# Shaping a Nanobody Against Acetyl-Coenzyme A Synthetase

Our target is acetyl-coenzyme A synthetase from Stegodyphus dumicola, an enzyme that converts acetate to acetyl-CoA. The sequence used here may be just one domain.

Target: MQHPAVHEVAVVGAPDPLRGAKVKAYVVLQDGWEATETLVRELQQHAKRLTAPYKYPREIEFVHTLPKTFSGKVKRDILRKHAENGEGSWE

Starting nanobody: EVQLVESGGGLVQAGESLRLSCAASGSLVGFSPMGWYRQPPGKQREGVAAITYYGRTKYAESVKGRFAISKANAKNTVYLQMNSLRPEDTAVYYCKVNGILEGYWGQGTQVTVSS

Backbone model:
């Protein structure tokens, strides 16, 4: 998914107690863009126009950077665990 | 730089209520999950309640039905309404932002419930 505001994005699936699963995007913004509620909605609508309605990210979290391997690949298991535990890990 | 400021703690009697607040500052922190943890005397820190930017909530079994978490996204402020307090709810309560690489903790606010 490309948008002028997006420098990097990683999309993961996570369990959702009510729906069974959800799509969450972790977004690093381009310089000069501000993280706002309006931008969240704009990014979701942009993704909705470009993909099947059930595949667009229902949740967006803005982050400063994405976790990466030495070779530069995004560590999606870290993101997936965060999305699954969303509210934090308890124990 | 992220800063979390808790308030609203105090001394109350069993059965009474308190409302905790946590104001968060920082450019991106308002879009991350936030929650409350507590550390009872002589025990390890434990989770209490959490909320996402999108309003999904989670509660520890020991507080379900008594505590309610809410968030004012425009203020980056999370609240914990604590009803029907018991002596075992006595603890230092900490606010936390749960980021993907690092979590941010507040300084804590004391809640003491006497019988």
């Amino acid at each position: 998914m490309q948008h002028p505001a997006v420098h990097e994005v990683a999309v993961v699936g996570a369990p959702d107690p009510l729906r069974g699963a959800k799509v969450k995007a972790y977004v690093v913004l381009q310089d000069g863009w501000e993280a706002t509620e309006t931008l969240v909605r704009e990014l979701q609508q942009h993704a909705k126009r470009l993909t099947a309605p059930y595949k667009y990210p229902r949740e967006i979290e803005f982050v400063h950077t994405l976790p990466k391997t030495f070779s530069g690949k995004v560590k999606r298991d870290i993101l997936r665990k965060h999305a699954e535990n969303g509210e934090g890990s308890w124990e | 730089e992220v800063q979390l400021v808790e308030s609203g703690g105090g001394l109350v009697q069993a059965g009474e209520s308190l409302r905790l607040s946590c104001a968060a500052s920082g450019s991106l922190v308002g879009f991350s999950p936030m929650g409350w943890y507590r550390q009872p005397p002589g025990k390890q820190r434990e989770g209490v309640a959490a909320i996402t930017y999108y309003g999904r909530t989670k509660y520890a079994e020991s507080v379900k039905g008594r505590f309610a978490i809410s968030k004012a996204n425009a203020k980056n402020t999370v609240y914990l309404q604590m009803n029907s307090l018991r002596p075992e709810d006595t603890a230092v309560y900490y606010c936390k932002v749960n980021g993907i690489l690092e979590g941010y903790w507040g300084q804590g606010t004391q809640v003491t419930v006497s019988s």

The site spans helices, strands and loops. It offers nonpolar side chains, including target V40, F62, V63 and L79, alongside acidic ones such as target E37, E59, E61 and E87.

Numbering runs sequentially along each chain, and residues belong to the nanobody unless marked as the target's. None of these binders has been made or assayed; all structures and outcomes are computed. Each variant is built on and compared with the current lead, initially the starting nanobody.

## 1. T52N and R56N

Q: In CDR2, T52 rests against target E87, while R56 forms salt bridges with target E59 and E87 but lies near the positive target K22. Do T52N and R56N strengthen predicted binding?

A: Yes, they do, and this variant becomes the current lead. Both asparagines hydrogen-bond to target E59, and N52 also to target E87. Neutral amides may suit this patch by engaging its acids without repelling its lysine.

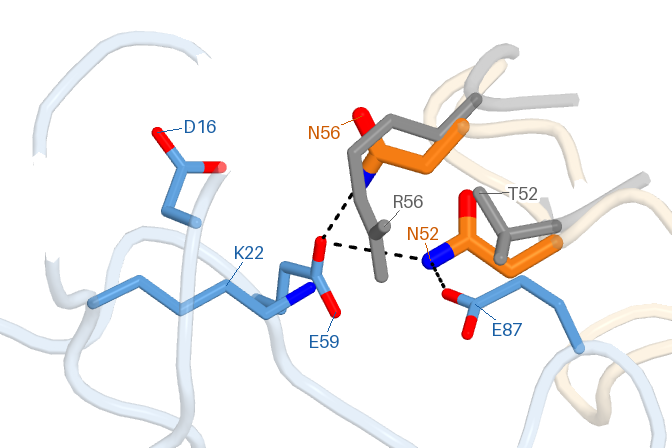
T52N and R56N, with old side chains in gray, new ones in orange, and target D16, K22, E59 and E87 in blue. The close-ups each come from a single predicted structure, whose polar contacts are dashed; the text goes by what most predictions agree on, which may be fewer bonds.

## 2. Y54V, Y59K and I100Y

Q: In CDR2, Y54 touches target V40, E59 and I60, hydrogen-bonding to the last one's backbone, and Y59 grazes target W90. In CDR3, I100 nestles among target Y26, V63, L79 and H82. Is the Y54V, Y59K, I100Y variant a stronger or weaker predicted binder?

A: Weaker, by prediction. V54 retains only target E59, to which N52 loses its hydrogen bond. Y100 bonds to the backbone of target T65 but leaves target Y26. The CDR2 losses may outweigh the new contacts.

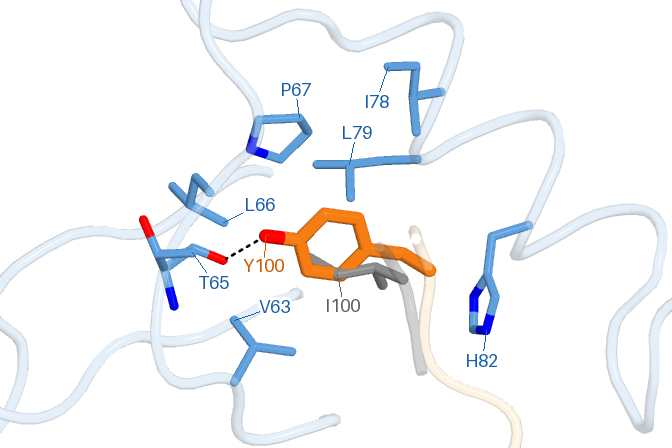
I100Y beside target V63, T65, L79 and H82.

## 3. L28Y, P33D and G99L

Q: In CDR1, L28 lies against target F62, V63 and H64, and P33 against target H82 and G86; CDR3's G99 skims target H82. If made, would the L28Y, P33D, G99L variant lose grip?

A: Yes, its grip is expected to loosen greatly. No reliable pose emerges, so contacts cannot tell us why.

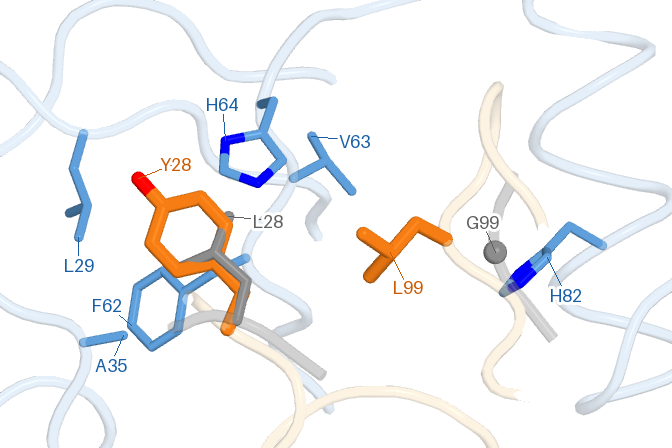
L28Y and G99L with target F62, V63, H64 and H82.

## 4. S32T and G99P

Q: CDR1's S32 hydrogen-bonds to target E61, and G99 hardly reaches target H82. Do S32T and G99P strengthen binding?

A: No, predicted binding gets weaker. T32 loses the hydrogen bond, and P99 makes no better contact than glycine. Threonine's methyl group may misalign its hydroxyl, or proline may constrain CDR3.

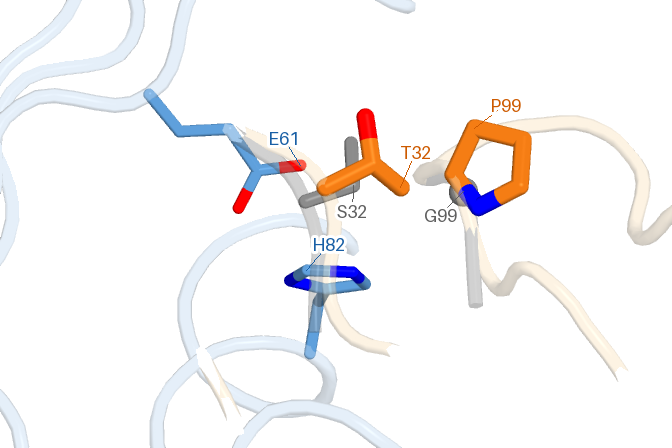
S32T and G99P near target E61 and H82.

## 5. F31Y and Y53W

Q: CDR1's F31 covers target A35, T36, V40 and F62, while CDR2's Y53 brushes target E37. Is the F31Y, Y53W variant stronger or weaker than the current lead?

A: Weaker, as modelled. Y31 adds hydrogen bonds to the backbone of target A35 and T36, and W53 meets target E37 and V40. However, N52 loses its bond to target E59, and Y54 its packing against target I60. The gains may come at these neighbors' expense.

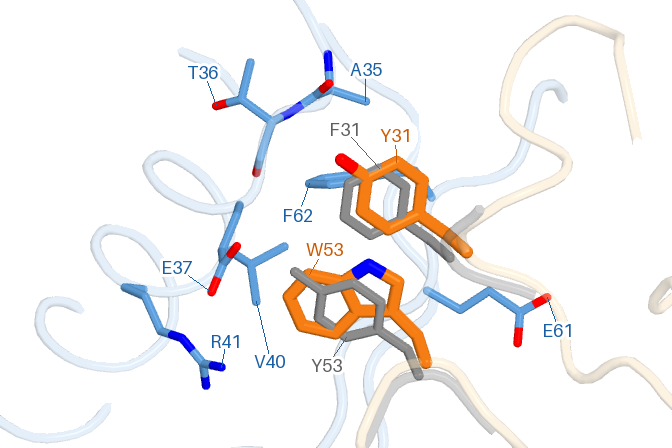
F31Y and Y53W with target A35, T36, E37 and V40.

## 6. F31Y and P33V

Q: F31 still occupies the patch around target V40, and P33 meets target H82 and G86. Would the F31Y, P33V variant lose grip?

A: Yes, its predicted grip would loosen sharply, leaving no dependable pose. Proline's ring may help hold CDR1 in shape, though F31Y could share the blame.

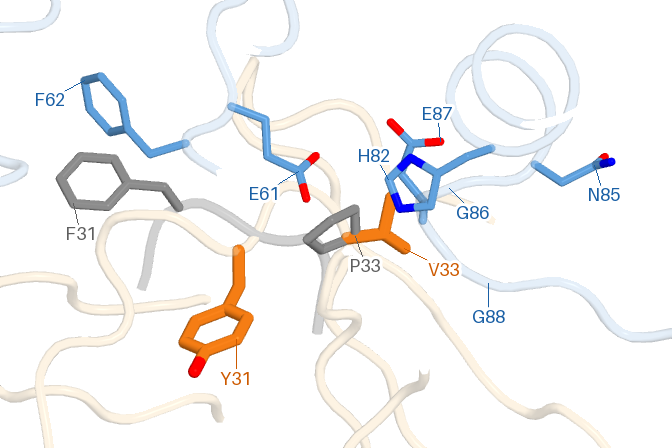
F31Y and P33V laid onto the earlier design's pose, near target F62, H82 and G86.

## 7. L28V and Y54Q

Q: L28 spans target F62, V63 and H64, and Y54 contacts target V40, E59 and I60. Do L28V and Y54Q strengthen binding?

A: No, computed binding gets much weaker. The shorter V28 misses target V63, Q54 keeps only target E59, and N52 loses its bond to that glutamate. Thinning the contacts of two loops together probably explains the drop.

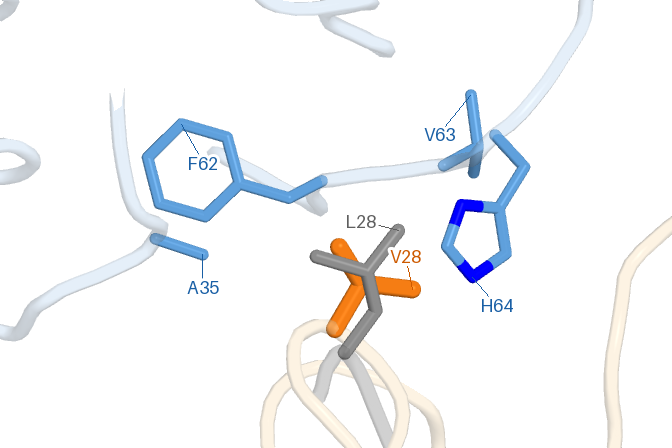
L28V beside target F62, V63 and H64.

## 8. F31W and N98S

Q: F31 sits against target A35, T36, V40 and F62, and CDR3's N98 hydrogen-bonds through its backbone to target H82. Is the F31W, N98S variant a stronger or weaker binder?

A: Stronger, by prediction, and both mutations join the current lead. W31 covers the same patch, and S98 preserves the backbone bond. S27 gains a hydrogen bond to target H64 and Y53 one to target E37, although Y54 leaves target V40. Tryptophan's broader ring plausibly fills this surface better.

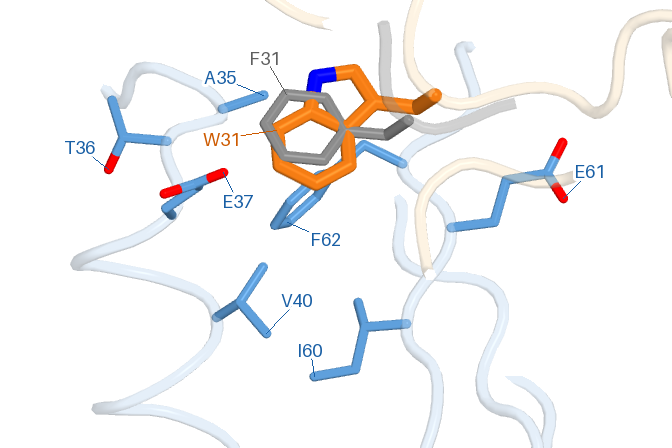
F31W against target A35, T36, V40 and F62.

## 9. Y54I, I100L and L101M

Q: Y54 now contacts target E59 and I60, I100 lies among target Y26, V63, L79 and H82, and L101 touches target P67. Would the Y54I, I100L, L101M variant lose grip?

A: No, its grip is predicted to tighten, making it the current lead. L100 keeps isoleucine's partners and adds target P67, while M101 extends to target T65. I54 gives up the backbone bond to target I60 but lies against target K22 and E59, and N56 switches its hydrogen bond from target E59 to K22. Wider CDR3 packing may help, but no mutation can be credited alone.

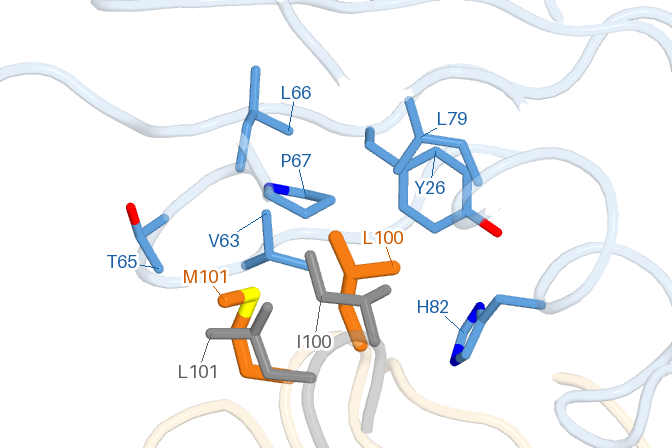
I100L and L101M among target Y26, V63, T65, P67 and L79.

## 10. P33S and L100W

Q: P33 leans on target H82, and L100 fills the pocket formed by target Y26, V63, P67, L79 and H82. Do P33S and L100W strengthen binding?

A: No, predicted binding is far weaker, and the pose is uncertain. Tryptophan may overfill the pocket, and serine may leave CDR1 too flexible.

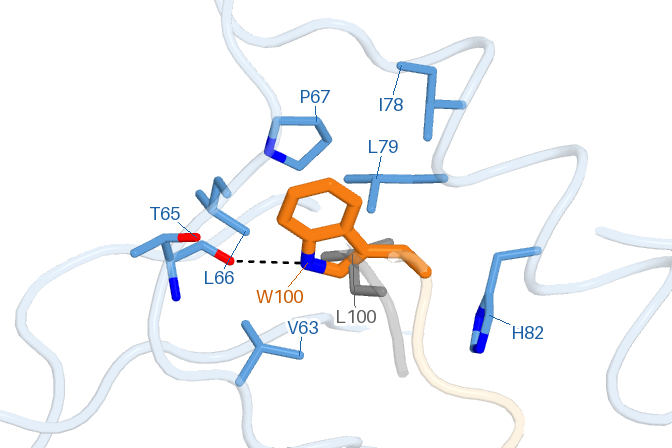
L100W with target V63, P67, L79 and H82.

## 11. N52L, G99R and L100Y

Q: N52 hydrogen-bonds to target E59, G99 skims target H82, and L100 occupies the pocket at target L79. Is the N52L, G99R, L100Y variant stronger or weaker?

A: Much weaker, as computed, with no trustworthy pose to inspect. Leucine cannot supply asparagine's side-chain hydrogen bond, and the larger CDR3 residues may crowd the interface.

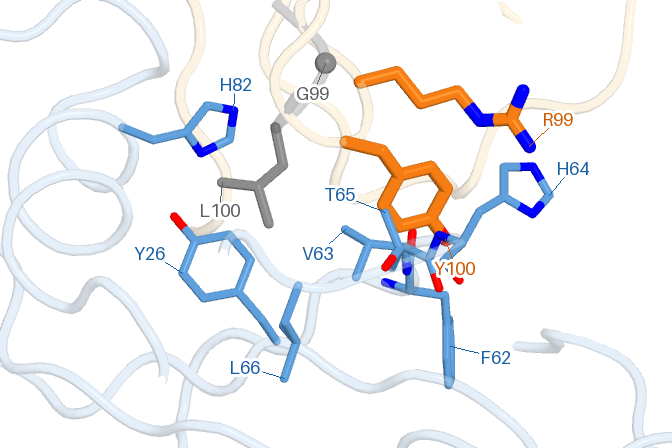
G99R and L100Y laid onto the earlier design's pose, near target Y26, V63 and H82.

## 12. N52K, N56R and S98D

Q: N52 bonds to target E59, N56 contacts target P17 and K22, and S98 meets target H82 and G86. Would the N52K, N56R, S98D variant lose grip?

A: Yes, its modelled grip would loosen. Salt bridges do form, from K52 to target E59 and E87 and from R56 to target D16 and E87. But K52 approaches target K22, and D98 loses target G86. Repulsion and the cost of stripping water from charges may outweigh the bridges.

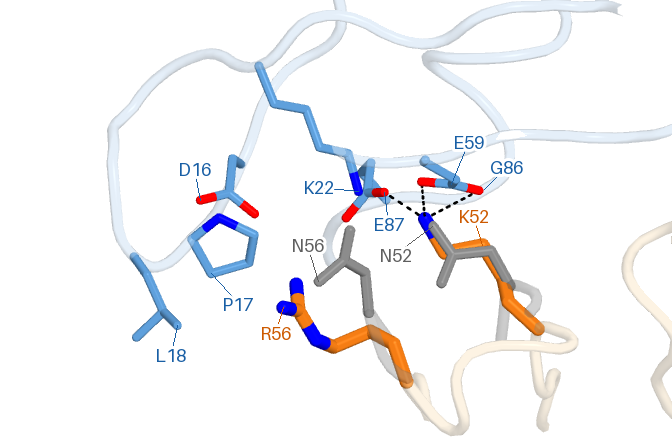
N52K and N56R near target D16, K22, E59 and E87.

## 13. S27N, Y59V and L100Y

Q: CDR1's S27 hydrogen-bonds to target H64, Y59 grazes target W90, and L100 sits by target V63 and L79. Do S27N, Y59V and L100Y strengthen binding?

A: No, expected binding falls steeply, and the nanobody cannot be placed reliably. Aromatics at position 100 repeatedly accompany losses, suggesting a size limit, although none is tried alone.

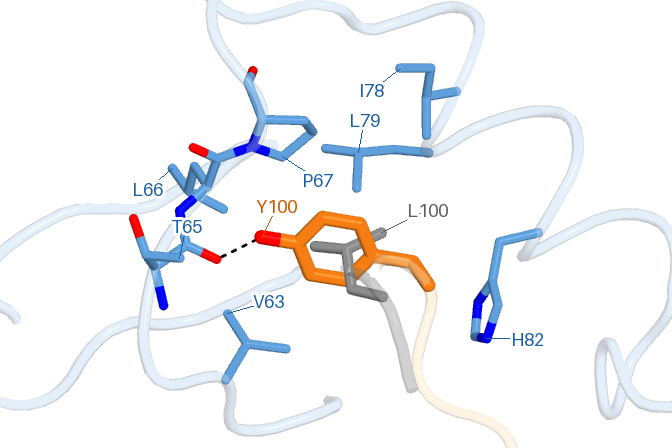
L100Y with target V63, P67, L79 and H82.

## 14. W31F and M101L

Q: W31 now touches target A35, T36, E37, V40, E61 and F62, and M101 touches target T65 and P67. Is the W31F, M101L variant stronger or weaker than the current lead?

A: Weaker, by prediction. F31 misses target E37 and L101 misses target T65, while S27 and Y53 lose their hydrogen bonds to the target. Restoring these starting residues suggests that extra reach matters at one or both positions.

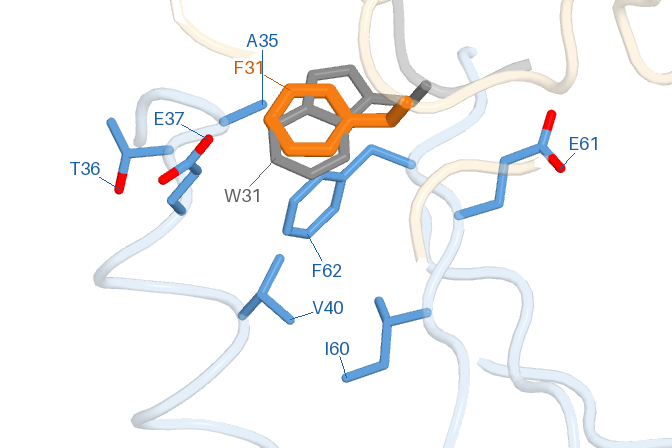
W31F beside target E37, V40 and F62.

## 15. W31F and S32H

Q: W31 covers the patch around target V40, and S32 bonds to target E61. Would the W31F, S32H variant lose grip?

A: Yes, its computed grip would loosen greatly. H32 still bonds to target E61 and also presses against it, while F31 and Y53 no longer lie against target E37. These modest changes do not explain so large a drop.

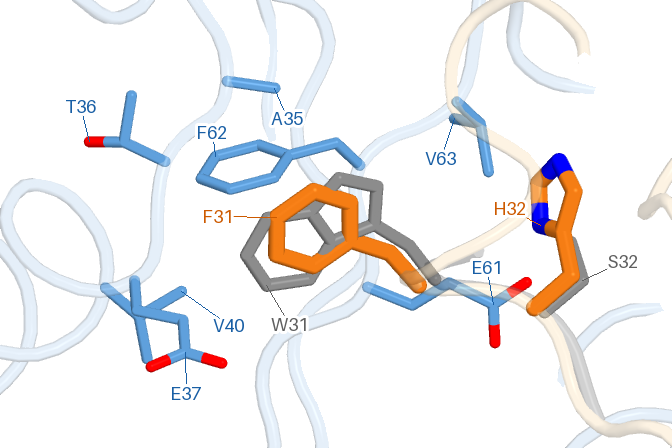
W31F and S32H with target E37, V40, E61 and F62.

## 16. P33R and S98Y

Q: P33 and S98 both contact target H82, and S98 also touches target G86. Do P33R and S98Y strengthen binding?

A: No, predicted binding gets far weaker. R33 gains a salt bridge to target E87 and bonds to the backbone of target H82, A83 and N85, and Y98 also reaches target N85. Yet L100 loses target P67 and M101 loses target T65. The larger residues may shift CDR3, though contacts alone hardly account for the loss.

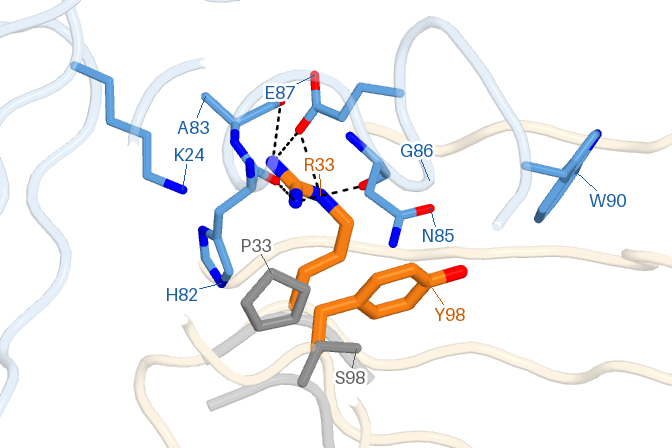
P33R and S98Y near target K24, H82, N85 and E87.

## 17. Y53H and G99N

Q: Y53 lies against target E37 and hydrogen-bonds to it, while G99 brushes target H82. Is the Y53H, G99N variant stronger or weaker?

A: Weaker, as modelled. H53 keeps both interactions, and N99 only grazes target E61 and H82, so the contacts offer no explanation. Glycine's backbone freedom may matter here.

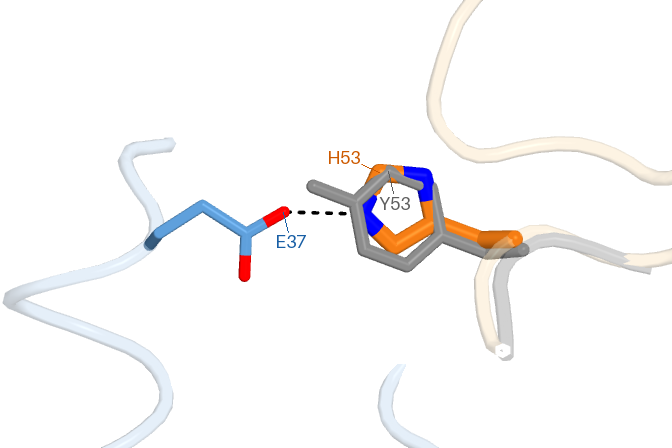
Y53H beside target E37.

## 18. P33T and N52T

Q: P33 rests on target H82, and N52 bonds to target E59. Would the P33T, N52T variant lose grip?

A: Yes, its predicted grip would loosen drastically, with no reliable pose. Losing proline may again unsettle CDR1, and T52 may be too short to reach the glutamate.

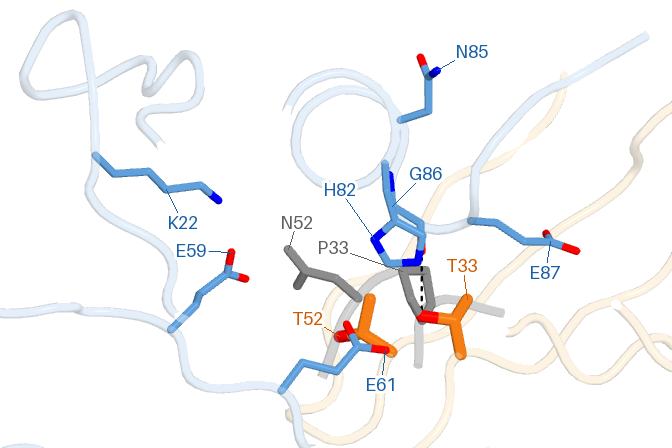
P33T and N52T with target E59, H82 and E87.

## What this target wants

The best design is variant 9, carrying F31W, T52N, Y54I, R56N, N98S, I100L and L101M. It is predicted to bind far better than the start, with a confidently modelled interface.

Final nanobody: EVQLVESGGGLVQAGESLRLSCAASGSLVGWSPMGWYRQPPGKQREGVAAINYIGNTKYAESVKGRFAISKANAKNTVYLQMNSLRPEDTAVYYCKVSGLMEGYWGQGTQVTVSS

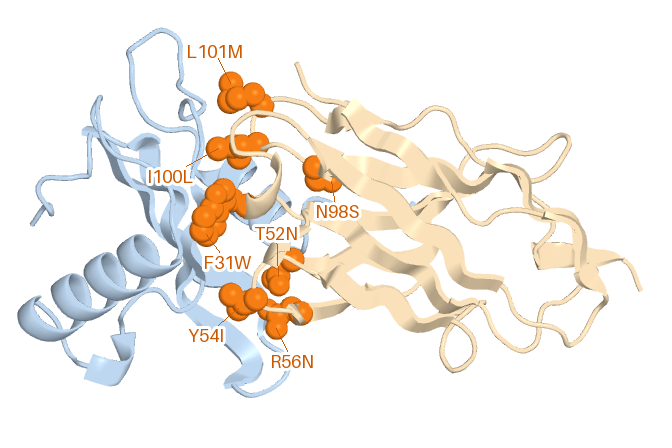
The final complex, with the target pale blue, the binder pale orange, and side chains that differ from the start as orange spheres.

Because the mutations come in groups, individual preferences remain inferences. For packing, the predictions favor leucine at 28 against target V63, a broad tryptophan at 31 over target V40 and F62, and an aliphatic side chain at 100 in the pocket at target Y26 and L79. A long, flexible M101 reaches target T65 and P67, and isoleucine serves at 54.

For polar contacts, they favor neutral hydrogen-bonding groups: S27 for target H64, S32 for target E61, N52 for target E59, Y53 for target E37 and N56 for target K22. Near target H82, they favor keeping P33 and G99, with a small serine at 98.

The predictions argue against aromatics at 100, positive charges near target K22 and, most consistently, replacing P33, which always accompanies a large loss. Extra hydrogen bonds or salt bridges do not by themselves improve predicted binding, so weigh each against the contacts it displaces.